Nanobody mutations against a mycobacterial DUF4352 protein

The target is a DUF4352 domain-containing protein from Mycobacteriaceae.

Target sequence: MQITGAFIAIHAEIVDQKLNVTGGVLDWISVPKVGSVDDAGNPIGGLFYLVTLMQAGPDDQQKPCRMKLELARHDQTVETLAEGEITFDGDTGENRFWVMPFVMQAERQGRMVLINSIEGGGFVSIPVDVRFS

Starting nanobody, numbered sequentially along the chain: QVQLVESGGGLVQAGGSLRLSCAASGFTFNVFFMYWYRQAPGKEREWVAAIILNSGYKEYADSVKGRFTISRDNAKNTVYLQMNSLKPEDTAVYYCYVQGSDSYWGQGTQVTVSA

Here is the predicted structure of the unmutated complex.
């Protein structure tokens, strides 16, 4: 399984086995500062959707593959935002996609990099300009 | 294959409580998010709550905020909806929902709140 592209959006959903995207291909994002809470004291974060585009090889039918989303921050520390195994139904073709929500906060504003990877299948770097909400 | 099975619905008096469960199989919980939706008779299906399974981040519809709590048990691949201070307006079939490469719905569980 090879990654062929990835982007983030405000919302993404699947309707009748097709991908619908709202506010797609974000260049900048507005997120709460680390430590932000709502009126009840609950932590708040920015909710976004990762869309991963993939191409299946001859041996990828019904095999699970491991996907990861990482955040590289200003100080070059790397945080895993999401990871796990993904699977496809047996009738899925060679052009595949996956929709994954994730939550983000930031300590500082500025350029950061989201890294979407598949084990043995490459990665895509998504630079984003992060701003406080 | 992804399977979602709801349980815990029933008849309860107004002001009462119920706990719904959604047992999931066929995927790794760390990648998915789980939604609760509901559909009252003659109405459109509406979103109720969401949890992002790898972060535990939670959101609620305004109509249930403060009364409903979504939670998870990753060891059991199960998401819960704790419903407190129930009102007749909460009467609906409750569905769990997950999305990845396709959309997956559970069969639904009936919640009926009597006056």
């Amino acid at each position: 399984m090879q990654i062929t592209g990835a982007f983030i959006a405000i919302h993404a959903e699947i309707v009748d086995q097709k991908l619908n995207v709202t506010g797609g291909v974000l260049d900048w994002i507005s997120v709460p500062k680390v430590g932000s809470v709502d009126d009840a004291g609950n932590p708040i974060g920015g909710l976004f959707y990762l869309v991963t585009l993939m191409q299946a090889g001859p041996d990828d039918q019904q095999k699970p593959c491991r996907m990861k989303l990482e955040l590289a921050r200003h100080d070059q520390t790397v945080e895993t935002l999401a990871e796990g195994e993904i699977t496809f139904d047996g009738d899925t073709g060679e052009n595949r996609f996956w929709v994954m929500p994730f939550v983000m906060q930031a300590e500082r504003q500025g350029r950061m990099v989201l890294i979407n990877s598949i084990e043995g299948g490459g990665f895509v770097s998504i630079p984003v300009d992060v701003r406080f909400s | 294959q992804v399977q979602l099975v709801e349980s815990g619905g029933g008849l309860v008096q107004a002001g009462g409580s119920l706990r719904l469960s959604c047992a999931a199989s066929g995927f790794t919980f760390n990648v998915f998010f789980m939604y609760w939706y509901r559909q009252a008779p003659g109405k459109e299906r509406e979103w109720v709550a969401a949890i992002i399974l790898n972060s535990g981040y939670k959101e609620y519809a305004d109509s249930v905020k403060g009364r409903f709590t979504i939670s998870r048990d990753n060891a059991k691949n199960t998401v819960y909806l704790q419903m407190n201070s129930l009102k007749p307006e909460d009467t609906a079939v409750y569905y769990c929902y997950v999305q990845g490469s396709d959309s997956y719905w559970g069969q639904g569980t009936q919640v009926t709140v009597s006056a």

All structures here are predictions, and computation rather than measurement decides whether a mutation strengthens binding, weakens it or leaves it alone.

We begin with V31A in the binder's CDR1, where valine rests against target G84. The modelled interface improves, making this candidate our reference, the design to beat. Alanine only grazes target A82, so the benefit may come from having less bulk beside the target strand.

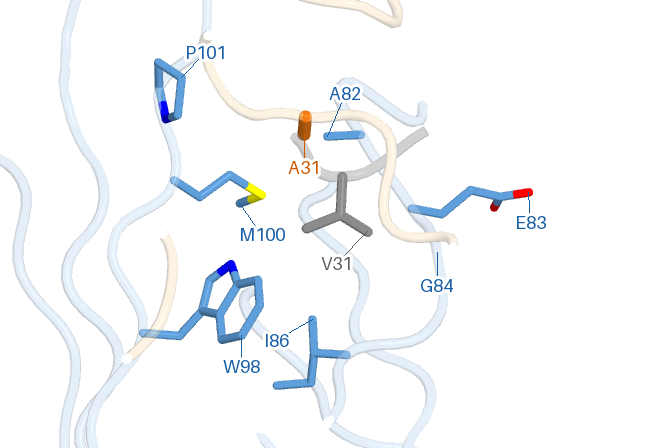
V31A near target A82, G84 and M100, with the old side chain gray, the new one orange and target residues blue. Each close-up shows one of several predicted models, with close polar atoms joined by dashes; only those that persist from model to model count as bonds in the text.

Next, A31V/Y57L restores that valine and replaces a CDR2 tyrosine lying against target L47 and V103. The modelled interface deteriorates sharply, and we keep the reference. No reliable pose emerges. Since the starting design docks with V31, suspicion falls on losing the tyrosine's broad ring.

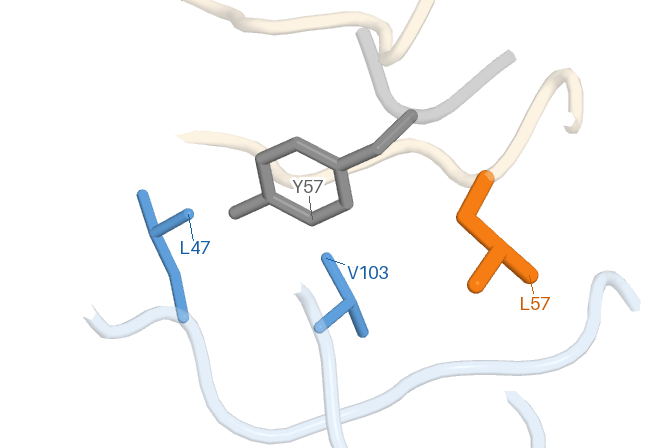
Y57L with target L47 and V103.

Now take F27N/Q99K. In CDR1, F27 brushes target T87; in CDR3, Q99 lies along target E13 and I14 and hydrogen-bonds to the backbone of A12 and I14. This brings a large deterioration in the modelled interface, again without a dependable pose. Lysine cannot both donate and accept hydrogen bonds as glutamine does, but F27N could also be responsible.

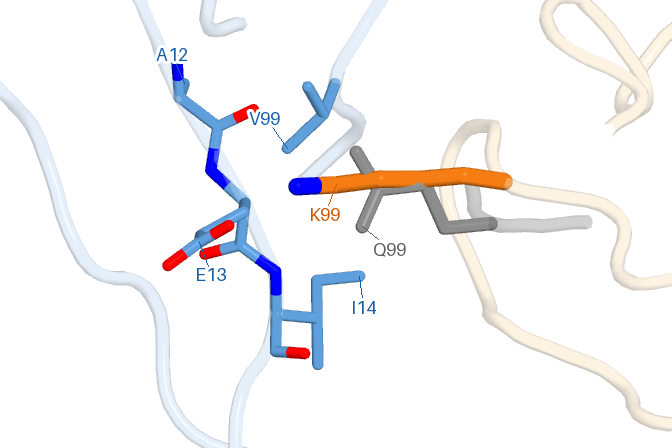
Q99K laid onto the reference pose, beside target A12, E13, I14 and V99.

S101D/S103E replaces two CDR3 serines, the first against target F88 and W98, the second just reaching target I14. The modelled interface improves, and both mutations carry forward. D101 keeps the aromatic contacts and forms a salt bridge with target R96. E103 packs against I14 and hydrogen-bonds to the backbone of target D16, despite their like charges. Either mutation could supply the gain.

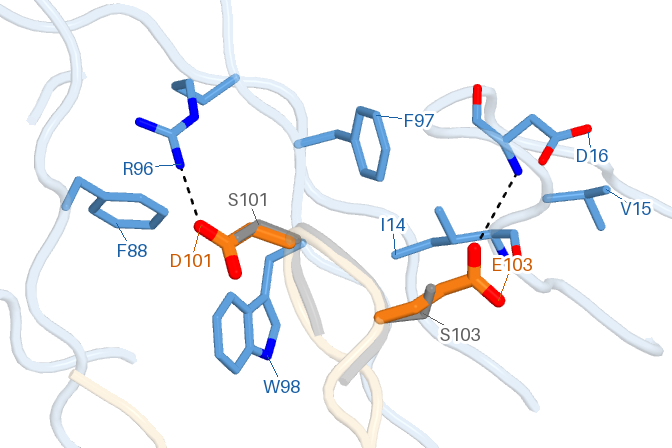
S101D/S103E among target I14, D16, F88, R96 and W98.

Between those two positions, D102R reverses the charge of a residue that skims target I14 and Q17. Here the modelled interface improves, giving a new reference. Arginine reaches lightly toward target D89, G90 and D91 as well, and a positive charge plausibly suits this acidic loop. Elsewhere, binder Q1 engages target D89 and binder F29 meets target M67, while D101 loses its salt bridge.

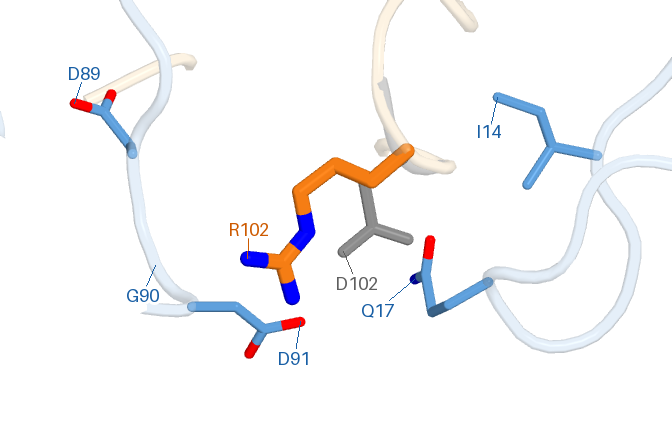
D102R with target I14, Q17, D89, G90 and D91.

F33T/R102Y replaces that arginine along with a CDR1 phenylalanine nestled against target L47, Y49 and P101. The modelled interface deteriorates badly. Threonine scarcely reaches P101, tyrosine settles on target Q17, and binder F29 loses contact with target A82 and E85. Giving up hydrophobic coverage and giving up the charge may both be costly.

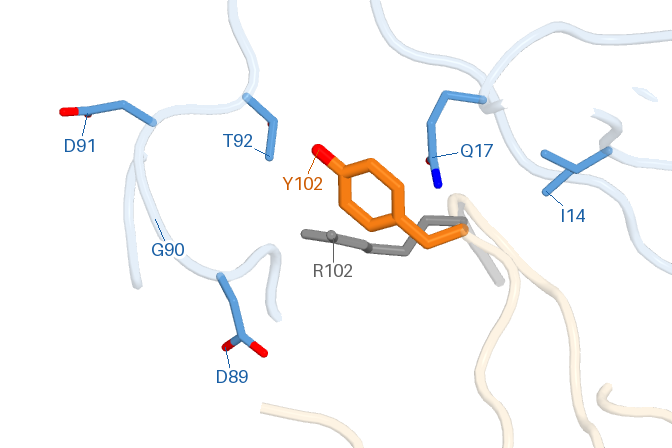
R102Y beside target I14, Q17, D89 and D91.

With the reference unchanged, Y57W/R102D enlarges the ring on target L47 and V103 and swaps the arginine near target D89 back to aspartate. We see the modelled interface deteriorate steeply. Tryptophan touches target P43, I44, G45 and V103 but leaves L47, and aspartate no longer reaches the acidic loop. Undoing a helpful mutation probably contributes, so tryptophan's own effect is unresolved.

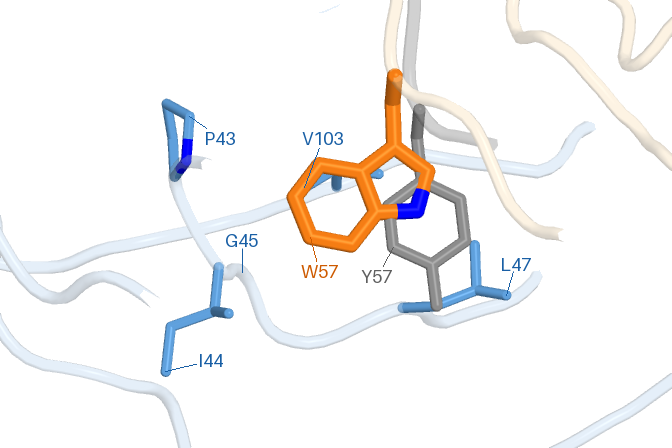
Y57W with target P43, I44, G45, L47 and V103.

Consider N30D/G100Q. Binder N30 grazes target E83, and binder G100 shares a backbone hydrogen bond with target V99. The modelled interface improves, and this candidate becomes the reference. The pose shifts: D30 sits on target G84 and hydrogen-bonds to the E85 backbone, while Q100 only brushes target I14, E85 and I86. Binder A31 gains a backbone bond with E83, and binder F32 meets I86. The gain may reflect this reseating of CDR1, which we cannot assign to either mutation.

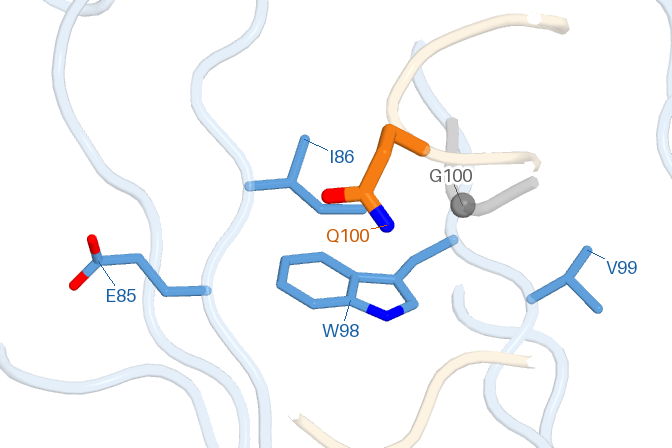
G100Q near target E85, I86, W98 and V99.

F32V/Y57V exchanges two aromatics, binder F32 on target I86 and W98 and binder Y57 on target L47 and V103. The result is a much poorer modelled interface. V32 hardly touches target P101, V57 retains only V103, and binder D30 loses its bond to target E85. Valine is hydrophobic but probably too short to span these patches.

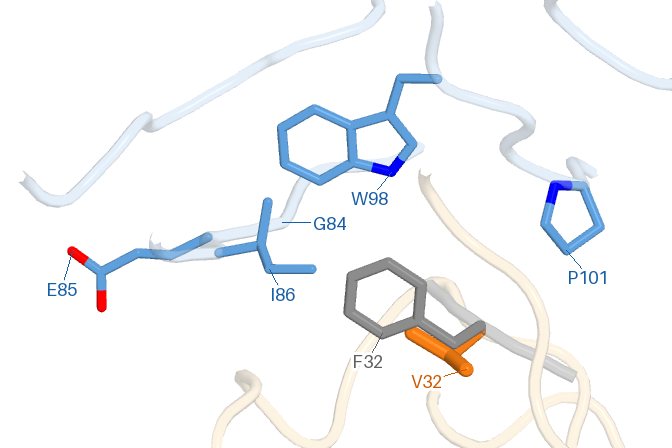
F32V with target I86, W98 and P101.

Starting from the same two rings and their contacts, we try F32S/Y57G. Again the modelled interface deteriorates greatly. Serine just reaches target P101, glycine makes no lasting contact, and the pose moves. Binder V2 and F27 now meet target I86, apparently without compensating for the missing aromatics.

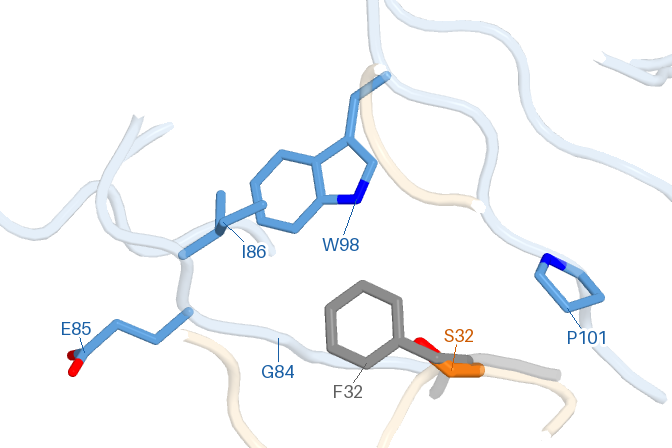
F32S with target I86, W98 and P101.

In Y57L/D101L, leucine replaces both the tyrosine on target L47 and V103 and an aspartate that now touches target F88 and hydrogen-bonds to the D89 backbone. The modelled interface deteriorates severely, and the reference stands. No trustworthy pose is found, as with the earlier Y57L candidate, so we cannot judge D101L separately.

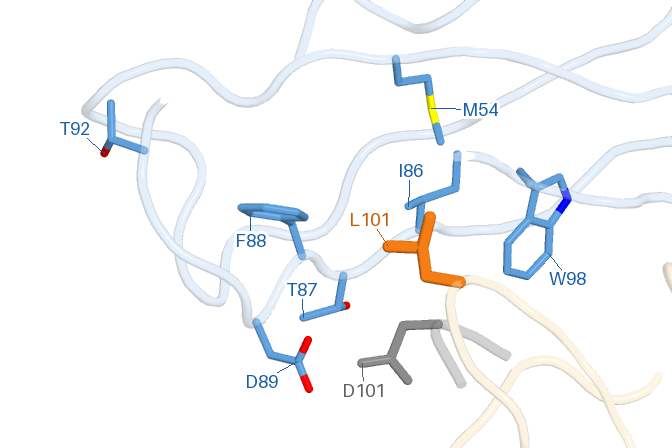
D101L near target F88, D89 and W98.

A31V/Q100G returns two positions to their starting residues. Binder A31 fits against target A82 and M100 and pairs its backbone with E83; binder Q100 lightly touches target I14, E85 and I86. A large deterioration of the modelled interface follows. Glycine regains its bond with target V99, but valine touches only E83, and binder D30 lets go of G84 and E85. This fits a preference for a small residue at 31, though Q100G may share the cost.

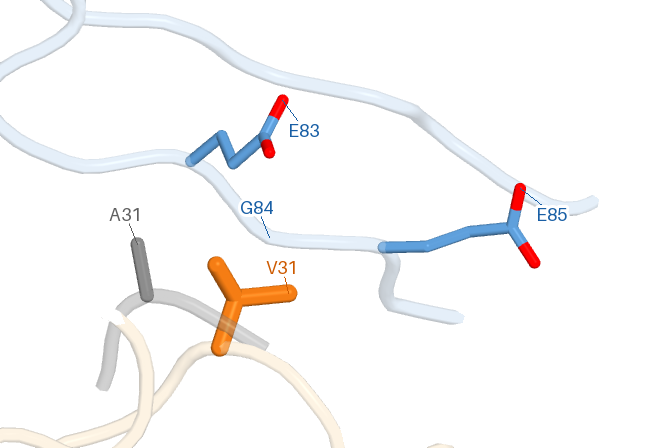
A31V, with the old binder laid onto the new pose, beside target E83, G84 and E85.

F27L/L53M alters one residue in CDR1 and one in CDR2, neither in steady contact with the target. The modelled interface improves, and we adopt both. The new side chains also stay clear of the target. Binder T28 gains a hydrogen bond to the target E85 backbone and binder F29 meets target M67 and E83, while D30 and A31 lose their bonds to that strand. The loop may be settling differently, but the contacts offer no clear explanation.

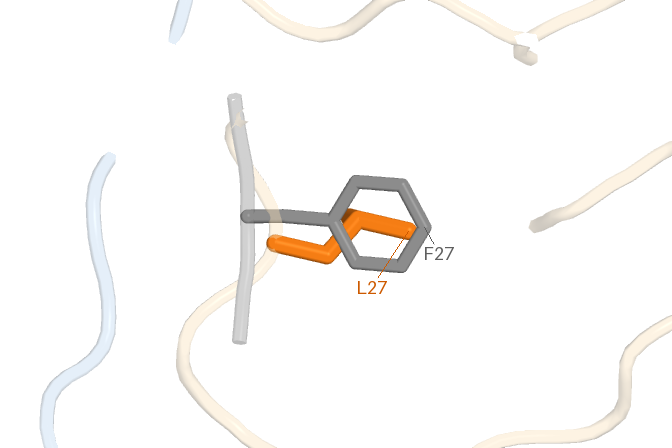
F27L, with no target residue close enough to be drawn.

T28R/S55I replaces that threonine, bonded to target E85, and a CDR2 serine that skims target V103. The modelled interface deteriorates markedly. Isoleucine does pack against V103, but arginine only brushes E85 and forms no salt bridge. The lost hydrogen bond is a possible cause, though isoleucine is not cleared.

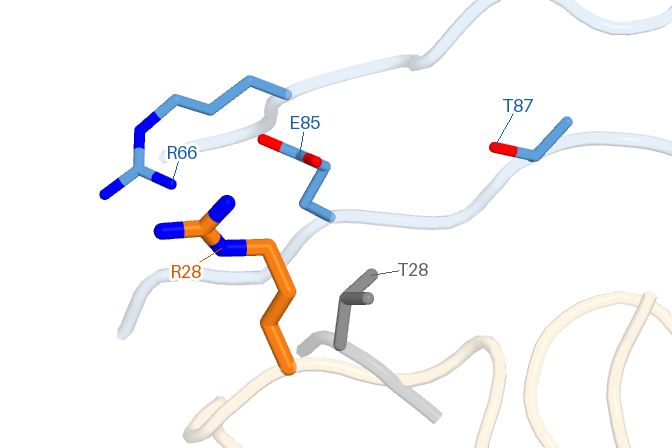
T28R near target R66, E85 and T87.

F33V/Q99K revisits the phenylalanine on target L47, Y49 and P101 and the glutamine bonded to the target backbone at A12 and I14. This leaves the modelled interface far worse. Valine keeps only P101. Lysine gains a salt bridge with target E13 and holds the A12 bond, but loses the one to I14. The new charge pair apparently cannot repay these losses.

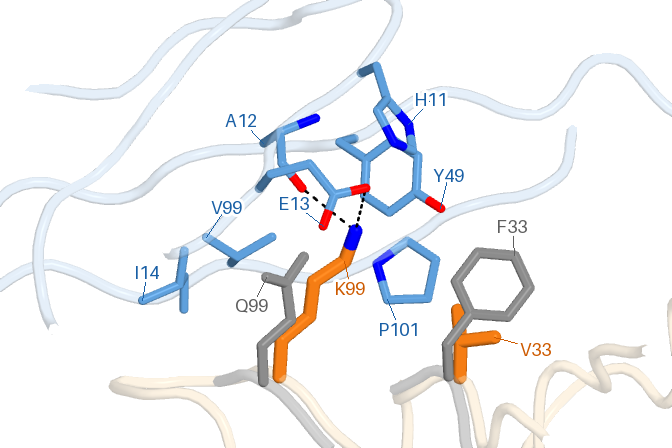
F33V/Q99K with target A12, E13, I14, Y49 and P101.

Q100M changes a binder glutamine that, in the current reference, lies on target W98 and shares a backbone hydrogen bond with target V99. The modelled interface is essentially unchanged, so the reference stays. Methionine preserves both contacts, suggesting that the glutamine's amide is dispensable here.

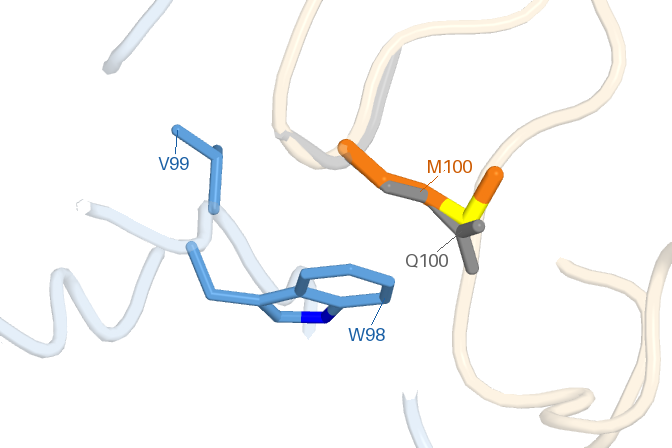
Q100M beside target W98 and V99.

The best design overall is therefore the reference established by F27L/L53M. It carries F27L/N30D/V31A/L53M/G100Q/S101D/D102R/S103E, and its confidently modelled interface is far better than the starting one.

Final nanobody: QVQLVESGGGLVQAGGSLRLSCAASGLTFDAFFMYWYRQAPGKEREWVAAIIMNSGYKEYADSVKGRFTISRDNAKNTVYLQMNSLKPEDTAVYYCYVQQDREYWGQGTQVTVSA

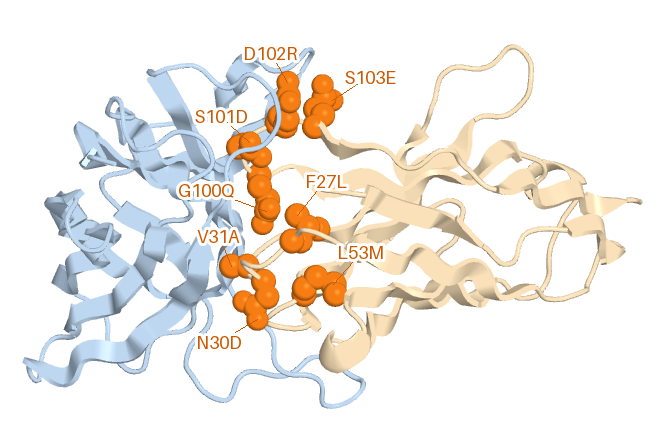
The final complex, with the target pale blue, the binder pale orange and side chains that differ from the start as orange spheres.

So what does this target want? The predictions favor aromatic coverage of its hydrophobic strands: binder F33 on target L47, Y49 and P101, and binder Y57 on L47 and V103. Binder F29, never mutated, spreads across target M67, A82 through I86, W98 and M100. F32 also seems worth keeping, although it has no steady contact in the final model. Position 31 appears to suit a small side chain such as alanine.

The predictions also favor polar groups that meet the target's backbone: binder T28 at E85, Q99 at A12 and I14, and E103 at D16. Binder D101 rests on target F88 and W98, position 100 accepts glutamine or methionine, and arginine is favored over aspartate at 102, beside target D89. They disfavor candidates that shrink the aromatics or trade the hydrogen-bonding side chains at 28 and 99 for positive charges. That evidence comes from paired mutations, so it is firmer for the overall pattern than for any single position.